Designing a minibinder against a DUF4116 domain-containing protein

The target, a DUF4116 domain-containing protein from Uabimicrobium amorphum (possibly one domain of it): MSCMIVIACSPSQINLNEARSTDATAQDMEGYAQSDDPLLRESTAGNPNTPVSILEKLAKDQDEAVRRAVAENPNTTAAILQQLASDESWIVRDVVAFHENTDENTLRKLAEDSQYEVRLTVADNSKTPTDTLEKLSQDGNEEVQSLATKNLQMRK

The starting binder, 81 residues long: QPSIEVRYLLFLLRRAEERISAYLERHPDDKEAKEFLRILDFFIPILSSDDPDVDEYFTRFVREFLDDVIEFLRRVAAEQQ

Predicted complex (target, then binder):
Amino acid sequence: MSCMIVIACSPSQINLNEARSTDATAQDMEGYAQSDDPLLRESTAGNPNTPVSILEKLAKDQDEAVRRAVAENPNTTAAILQQLASDESWIVRDVVAFHENTDENTLRKLAEDSQYEVRLTVADNSKTPTDTLEKLSQDGNEEVQSLATKNLQMRK
Amino acid sequence: QPSIEVRYLLFLLRRAEERISAYLERHPDDKEAKEFLRILDFFIPILSSDDPDVDEYFTRFVREFLDDVIEFLRRVAAEQQ
Repeated sequence: MSCMIVIACSPSQINLNEARSTDATAQDMEGYAQSDDPLLRESTAGNPNTPVSILEKLAKDQDEAVRRAVAENPNTTAAILQQLASDESWIVRDVVAFHENTDENTLRKLAEDSQYEVRLTVADNSKTPTDTLEKLSQDGNEEVQSLATKNLQMRK
Repeated sequence: QPSIEVRYLLFLLRRAEERISAYLERHPDDKEAKEFLRILDFFIPILSSDDPDVDEYFTRFVREFLDDVIEFLRRVAAEQQ
């Protein structure tokens, strides 16, 4: 089989390397974002040069790893993060709670998240509004409550 | 500055270390938790460096390991009820 001879240079692997490359053009990335291969879409979502318009599309991707990669992208806007704050995957919502571009209103929403790990991340975020942190200091989950109380006191 | 992915994984590793350490204070003979802590102490310095030499395969392994730690913590919390 010829594929064993070219393991390092298969067409799929070449496309993945290109999707990760800082030299990939916006036109190239538009093609990668429409690929049937979720790894290619994920690599595109993770590329720091991926245009915001493509990140907006990939934020609605069916694959959780793709949406997570959008949430982890340094150029992901507060608007995209606000959308991802309602994602079905708590892991995606947790990255939103961690991300430096997430705005205060989104953090207020995530402070009421059903998943306590997400609320814990909100309690740890230095941009979380003080009144939200005060609410978290009375959270039903002991870890959230303890962390929020500690961080609230450190703000004095 | 490391990528947001690397910073997020380090954030999760440090939180996991704190949670496992607190568990071990109450259950000092739990071998599974001791092994988790040993592995956490291996990953944290690697991701904490100023220029972490990590690739996609390494970060996927870290994510899978973190899933195992989270599942363990949920399991032991359920057993305390």

The site is mostly helical. The binder's first helix lies along target Val95, Phe98 and Leu120, among the acidic Glu72, Asp94, Glu100, Asp124 and Glu143. Its third helix reaches target Arg20, Arg68, Trp90 and Glu117.

All structures and binding effects here are computed predictions, not laboratory measurements. Mutations are always in the binder, and each variant is compared with the parent, the best design so far.

1. What happens with Tyr8 to Phe and Phe11 to Tyr, in the first helix? Result: the modelled interaction gets weaker. Phe8 still packs against target Asp94, Val95 and Phe98, but lacks the hydroxyl that hydrogen-bonded to Asp94. Tyr11 adds a hydrogen bond to target Asp124, and binder Arg15 pairs with Asp94, apparently without compensating. The starting design remains the parent.

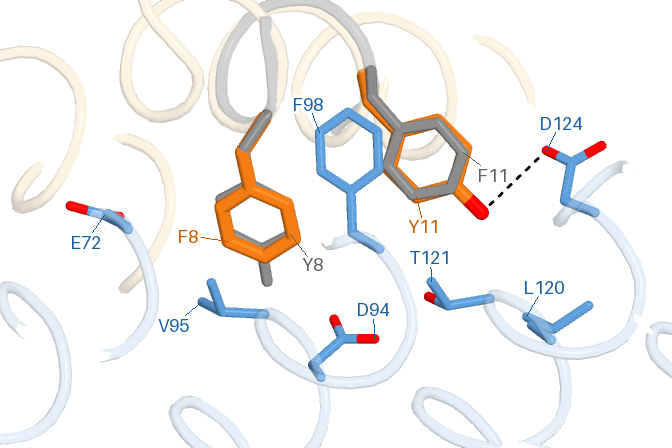
Tyr8 to Phe and Phe11 to Tyr near target Asp94, Phe98 and Asp124, with old side chains gray, new ones orange and target residues blue. Throughout, dashed lines are the polar contacts of just the one model drawn; the discussion ignores those that don't recur across predictions.

2. How do Ile4 to Leu and Arg15 to Ala fare? Result: a large predicted loss. Leu4 keeps most of isoleucine's contacts, missing only target Pro74. Ala15 gives up both the packing on target Leu120 and the hydrogen bond to Thr121. That looks the costlier change, though this variant cannot separate the two.

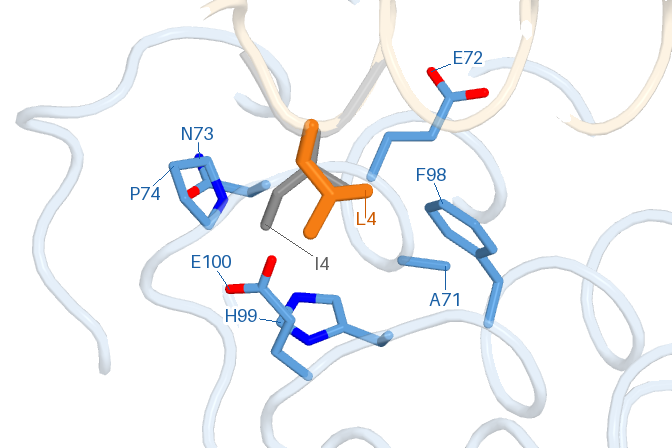
Ile4 to Leu near target Glu72, Pro74 and Phe98.

3. What about Tyr8 to Gly with Phe11 to Leu? Result: this is expected to hurt badly. The binder can no longer be placed reliably on the target. Both original rings rested on target Phe98, and glycine also tends to destabilize helices, so lost packing and a looser helix may both contribute.

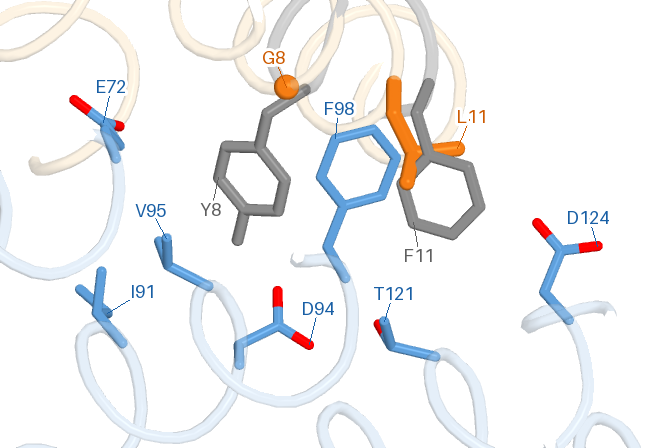
Tyr8 to Gly and Phe11 to Leu near target Val95 and Phe98.

4. What does Tyr8 to Leu do alone? Result: the modelled interaction gets much weaker. No dependable binding arrangement emerges. Leucine is hydrophobic and suits a helix, but offers neither a flat ring for target Val95 and Phe98 nor a hydroxyl for Asp94, suggesting that hydrophobicity alone is insufficient here.

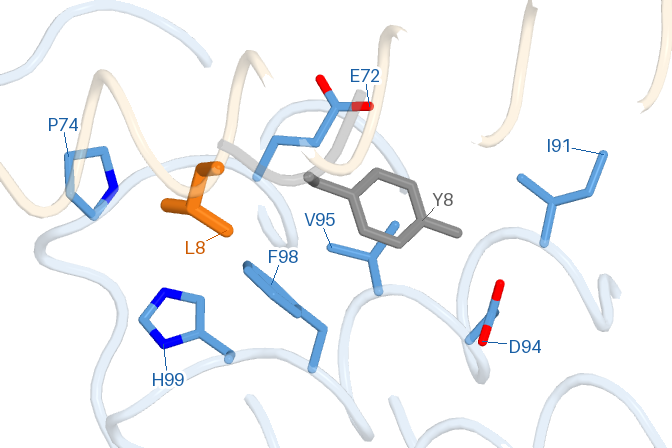
Tyr8 to Leu near target Asp94, Val95 and Phe98.

5. How does Leu73 to Thr, in the third helix, compare? Result: a predicted gain, and this variant becomes the parent. Neither residue touches the target steadily. Elsewhere, binder Arg15 gains a salt bridge with target Glu117 and binder Arg74 a hydrogen bond to Gln115, while binder Arg19 loses its hydrogen bond to Tyr116. The effect seems indirect, and the contacts do not reveal its cause.

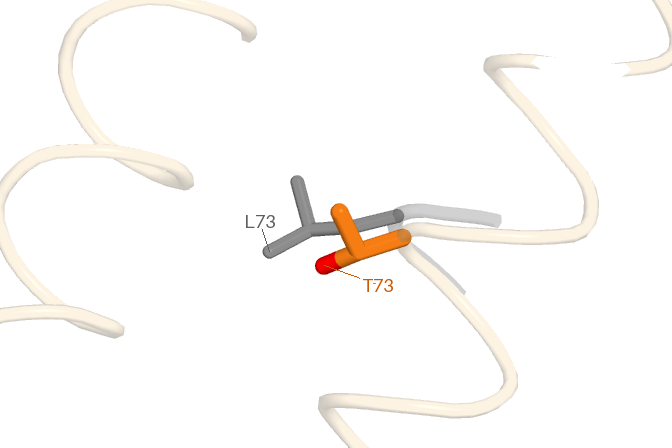
Leu73 to Thr, with no target residue near enough to draw.

6. What follows from Arg15 to Met? Result: it is expected to hurt. Methionine preserves the packing on target Leu120, but loses the salt bridge with Glu117 and the hydrogen bond to Thr121. Binder Arg19 and Arg74 also let go of target Glu117 and Gln115, respectively. Arginine's charged tip appears to matter beyond its long stem.

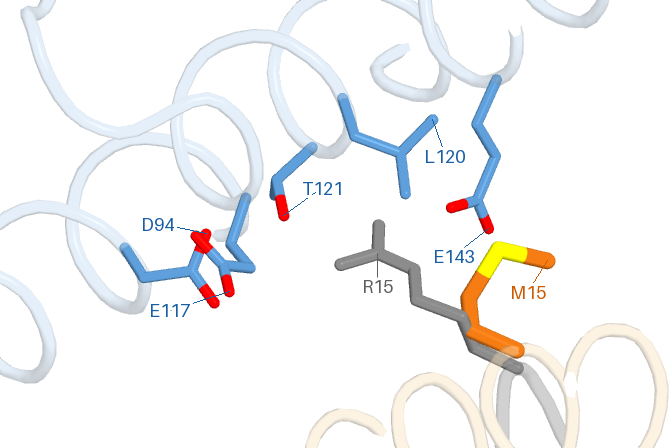
Arg15 to Met near target Glu117, Leu120 and Thr121.

7. How does the binder respond to Tyr8 to Ile with Phe11 to Tyr? Result: the predicted loss is large. Its position on the target becomes uncertain. Tyr11 allowed a defined complex alongside Phe8, so suspicion falls on isoleucine, whose branched side chain cannot reproduce a ring's packing on target Val95 and Phe98.

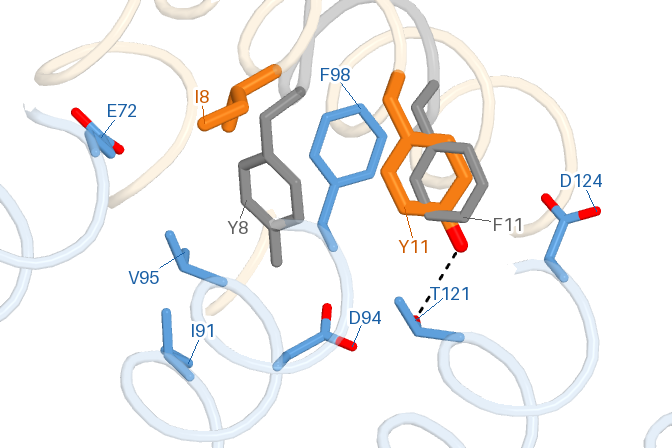
Tyr8 to Ile and Phe11 to Tyr near target Asp94, Phe98 and Asp124.

8. And Ile4 to Phe with Arg15 to Val? Result: a weaker modelled interaction. Phe4 reaches target Val95 instead of Pro74. Val15 retains Leu120 but cannot bond to target Glu117 or Thr121. Binder Arg74 replaces Arg19 as a partner for Glu117, and binder Glu5 and Tyr8 lose some packing. The pattern resembles that of Met15, though Phe4 may share responsibility.

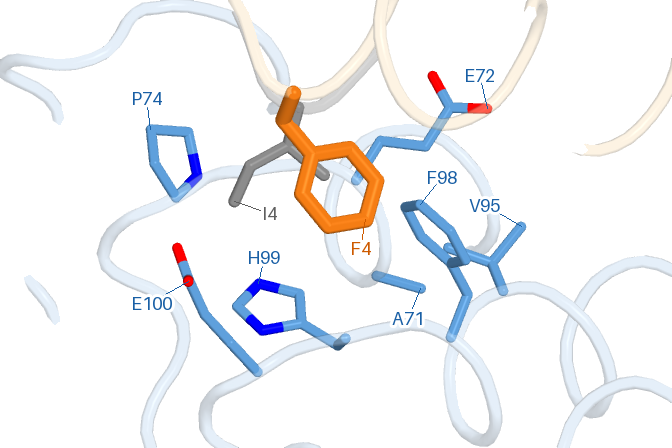
Ile4 to Phe near target Pro74, Val95 and Phe98.

9. What comes of Glu56 to His and Arg60 to Asn, in the third helix? Result: predicted binding is about the same, and the parent stays. Position 56 trades a salt bridge with target Arg20 for a hydrogen bond to Glu42. Position 60 only grazes the target, at Leu39 before and Glu42 after. One polar contact may be offsetting the other.

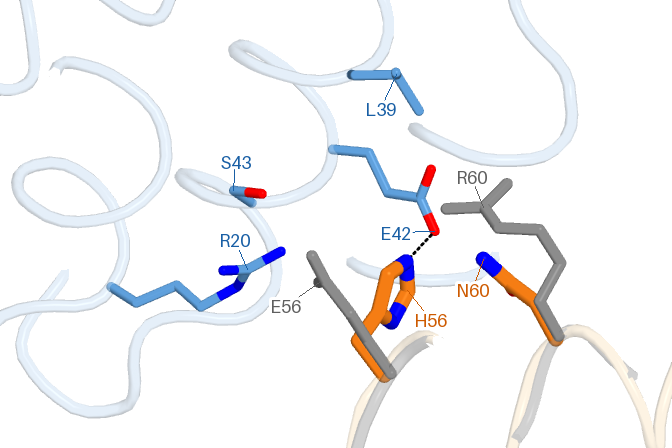
Glu56 to His and Arg60 to Asn near target Arg20, Leu39 and Glu42.

10. What if Tyr8 to Leu is paired with Arg63 to Lys? Result: the pair is expected to hurt considerably. Leu8 packs on target Glu72, Val95 and Phe98 but loses Asp94. Lys63 keeps the salt bridge with target Glu72 and leaves Arg68. The binder shifts, pulling its Ile4 off Glu72 and Phe98. Leu8 was damaging alone, making it the likelier cause.

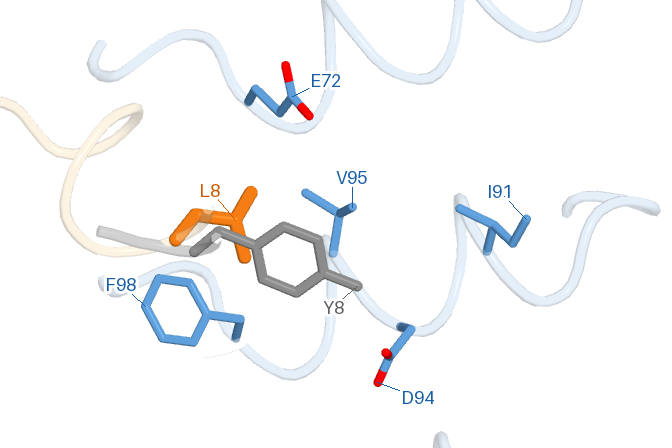
Tyr8 to Leu near target Glu72, Asp94 and Phe98.

11. How do Tyr8 to Trp and Leu12 to Ile perform? Result: the modelled interaction becomes far weaker. Trp8 still hydrogen-bonds to target Asp94 and adds packing on Ile91, while position 12 only brushes Asp94 either way. Despite new contacts elsewhere, binder Arg15 and Arg19 lose target Glu117, and binder Ile4 loses Glu72. The bulkier ring may unsettle the helix, but Ile12 could contribute too.

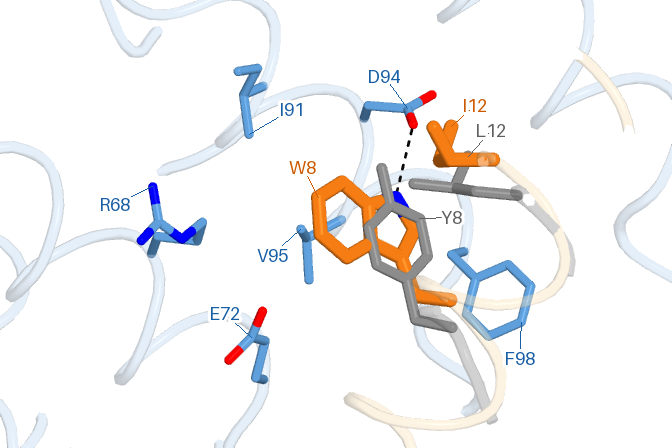
Tyr8 to Trp and Leu12 to Ile near target Ile91, Asp94 and Phe98.

12. What is the effect of Glu5 to Ala with Arg63 to Tyr? Result: the modelled interaction gets stronger, making this the new parent. Glu5 sat close to the negative target Glu72, and Arg63 close to the positive target Arg68. The neutral replacements keep packing on those residues, although the salt bridge from position 63 to Glu72 goes. Binder Glu56 also gains contacts with target Glu42 and Ser43. Relief of repulsion is a plausible explanation, but neither mutation can be credited alone.

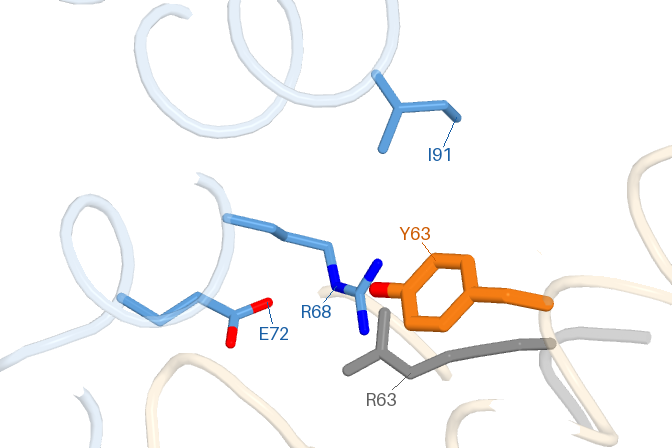
Arg63 to Tyr near target Arg68, Glu72 and Ile91.

13. Where do Ile4 to Leu and Arg7 to Gln lead? Result: no appreciable predicted change, so the parent is kept. Leu4 matches isoleucine's packing on target Glu72, Phe98 and His99. Gln7 stays against Phe98 but loses the salt bridge with target Glu100. Tolerance of Leu4 here points to Ala15 as the main problem in variant 2.

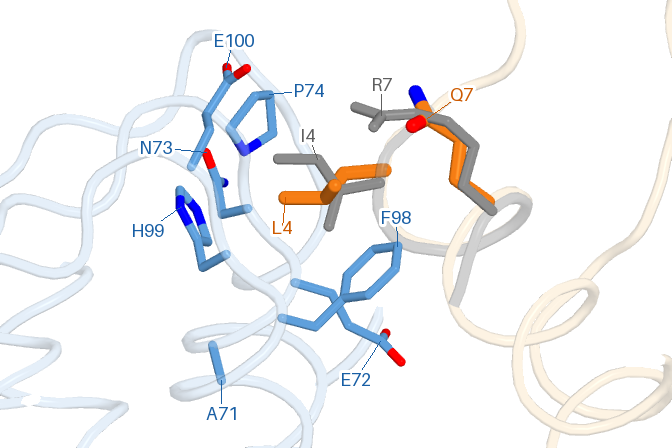
Ile4 to Leu and Arg7 to Gln near target Phe98, His99 and Glu100.

14. What about Asp53 to Pro, in a loop, with Tyr57 to Asp, in the third helix? Result: the modelled interaction holds level, and neither is adopted. Position 53 has no lasting target contact either way. Tyr57 packed on target Leu16 and Leu39, whereas aspartate merely skims Leu39, so that packing seems dispensable in this pairing.

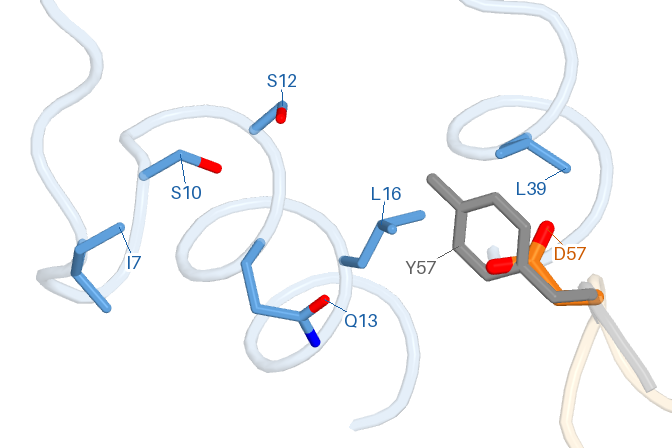
Tyr57 to Asp near target Gln13, Leu16 and Leu39.

15. How does Asp50 to Glu fare? Result: it is expected neither to help nor to hurt, and the parent stands. This loop residue keeps its charge and makes no steady target contact at either length.

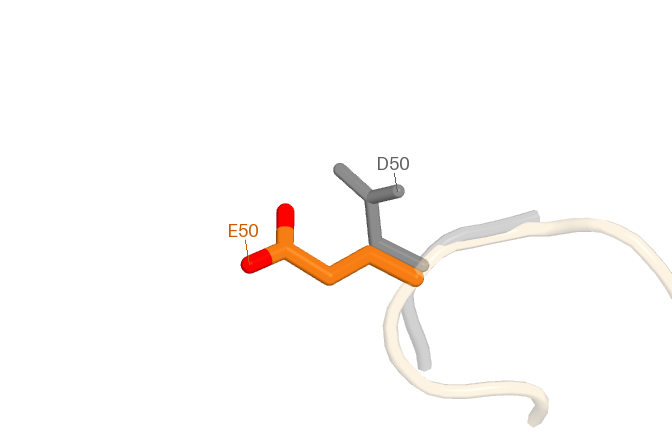
Asp50 to Glu, with no target residue within drawing range.

16. What happens with Phe61 to Leu, in the third helix? Result: predicted binding is essentially unchanged, as is the choice of parent. Phenylalanine touched target Cys3 and the smaller leucine does not, suggesting that this contact contributes little.

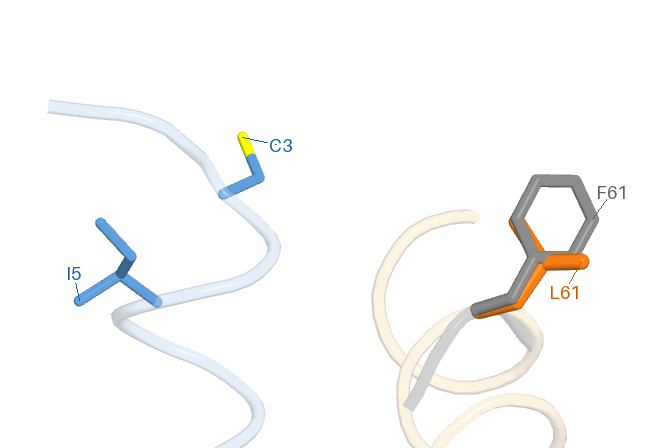
Phe61 to Leu near target Cys3 and Ile5.

17. What does Arg7 to Gln do by itself? Result: no clear predicted gain or loss, so Arg7 stays. Glutamine again packs on target Phe98 without a salt bridge to Glu100. That bridge seems optional, perhaps because water competes for both charges.

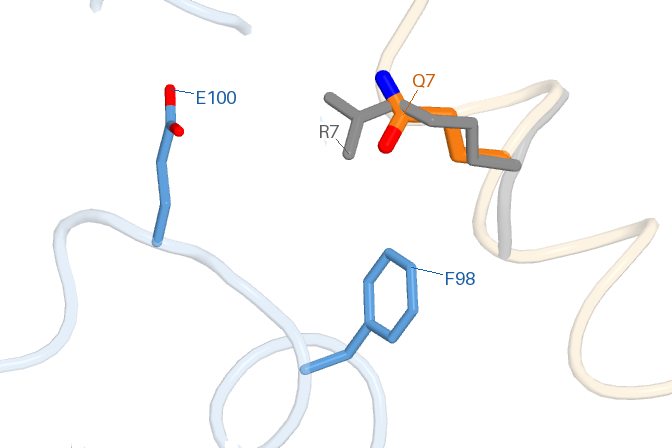
Arg7 to Gln near target Phe98 and Glu100.

18. How about Arg15 to Ile with Phe42 to Met, in the first and second helices? Result: a steep predicted loss. Ile15 makes only glancing contact with target Leu120 and loses the bonds to Glu117 and Thr121. Met42 loses phenylalanine's contact with target Met1, and the binder moves. This fits the other Arg15 replacements, though Met42 may add to the damage.

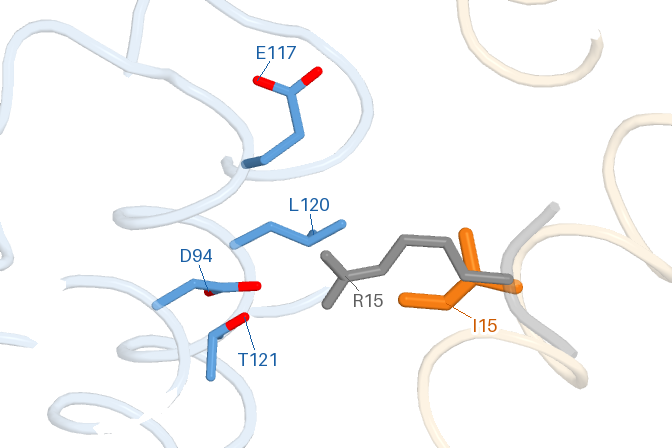
Arg15 to Ile near target Glu117, Leu120 and Thr121.

19. What follows from Ile39 to Leu, in the second helix, with Asp55 to Glu, in a loop? Result: these are expected to hurt greatly. Position 39 has no stable target contact before or after, and Asp55 only brushed target Gln13 and Arg20, contacts that Glu55 lacks. Yet the binder shifts, and its Glu56 leaves target Glu42 and Ser43. The mutated residues' own contacts do not explain a loss this large.

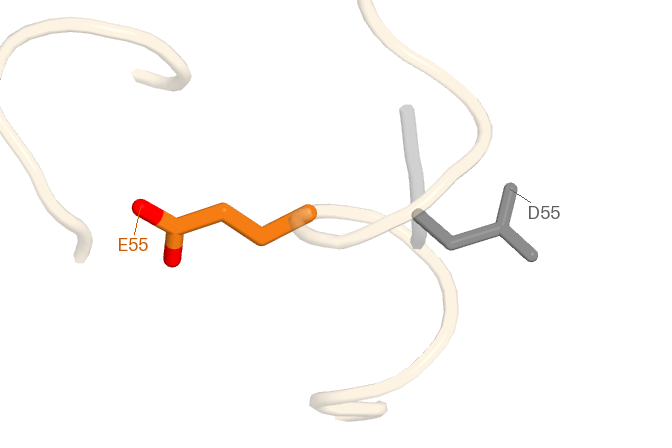
Asp55 to Glu, with the old binder laid onto the new pose and no target residue near enough to draw.

The best design overall is variant 12, carrying Leu73 to Thr, Glu5 to Ala and Arg63 to Tyr. It has a confidently modelled interface and a predicted gain over the start.

Its sequence: QPSIAVRYLLFLLRRAEERISAYLERHPDDKEAKEFLRILDFFIPILSSDDPDVDEYFTRFVYEFLDDVIEFTRRVAAEQQ

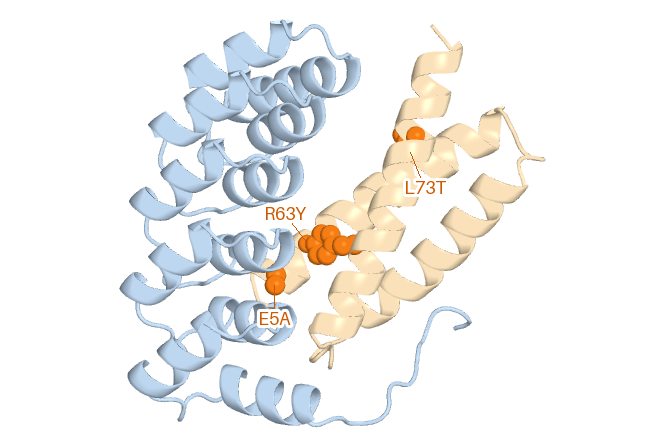
The final complex, with the target pale blue, the binder pale orange and side chains that differ from the start as orange spheres.

The predictions favor an interface carried by the binder's first helix. Position 8 prefers tyrosine, with a ring for target Val95 and Phe98 and a hydroxyl for Asp94. Position 15 prefers arginine, spanning target Leu120, Thr121 and Glu117. Every variant replacing either fares worse. Around them, the favored design has an aliphatic residue at position 4 and a phenylalanine at 11, both against target Phe98, with binder Arg19 pairing with target Glu117 and Glu143.

The predictions also favor threonine at 73 and, as a pair, neutral residues at 5 and 63, facing target Glu72 and Arg68. Binder positions 7, 50, 53, 56, 57, 60 and 61 tolerate the replacements tried. They argue against like charges facing across the interface, losing the ring at 8 or the charge at 15, and assuming that conservative mutations away from the main contacts are harmless.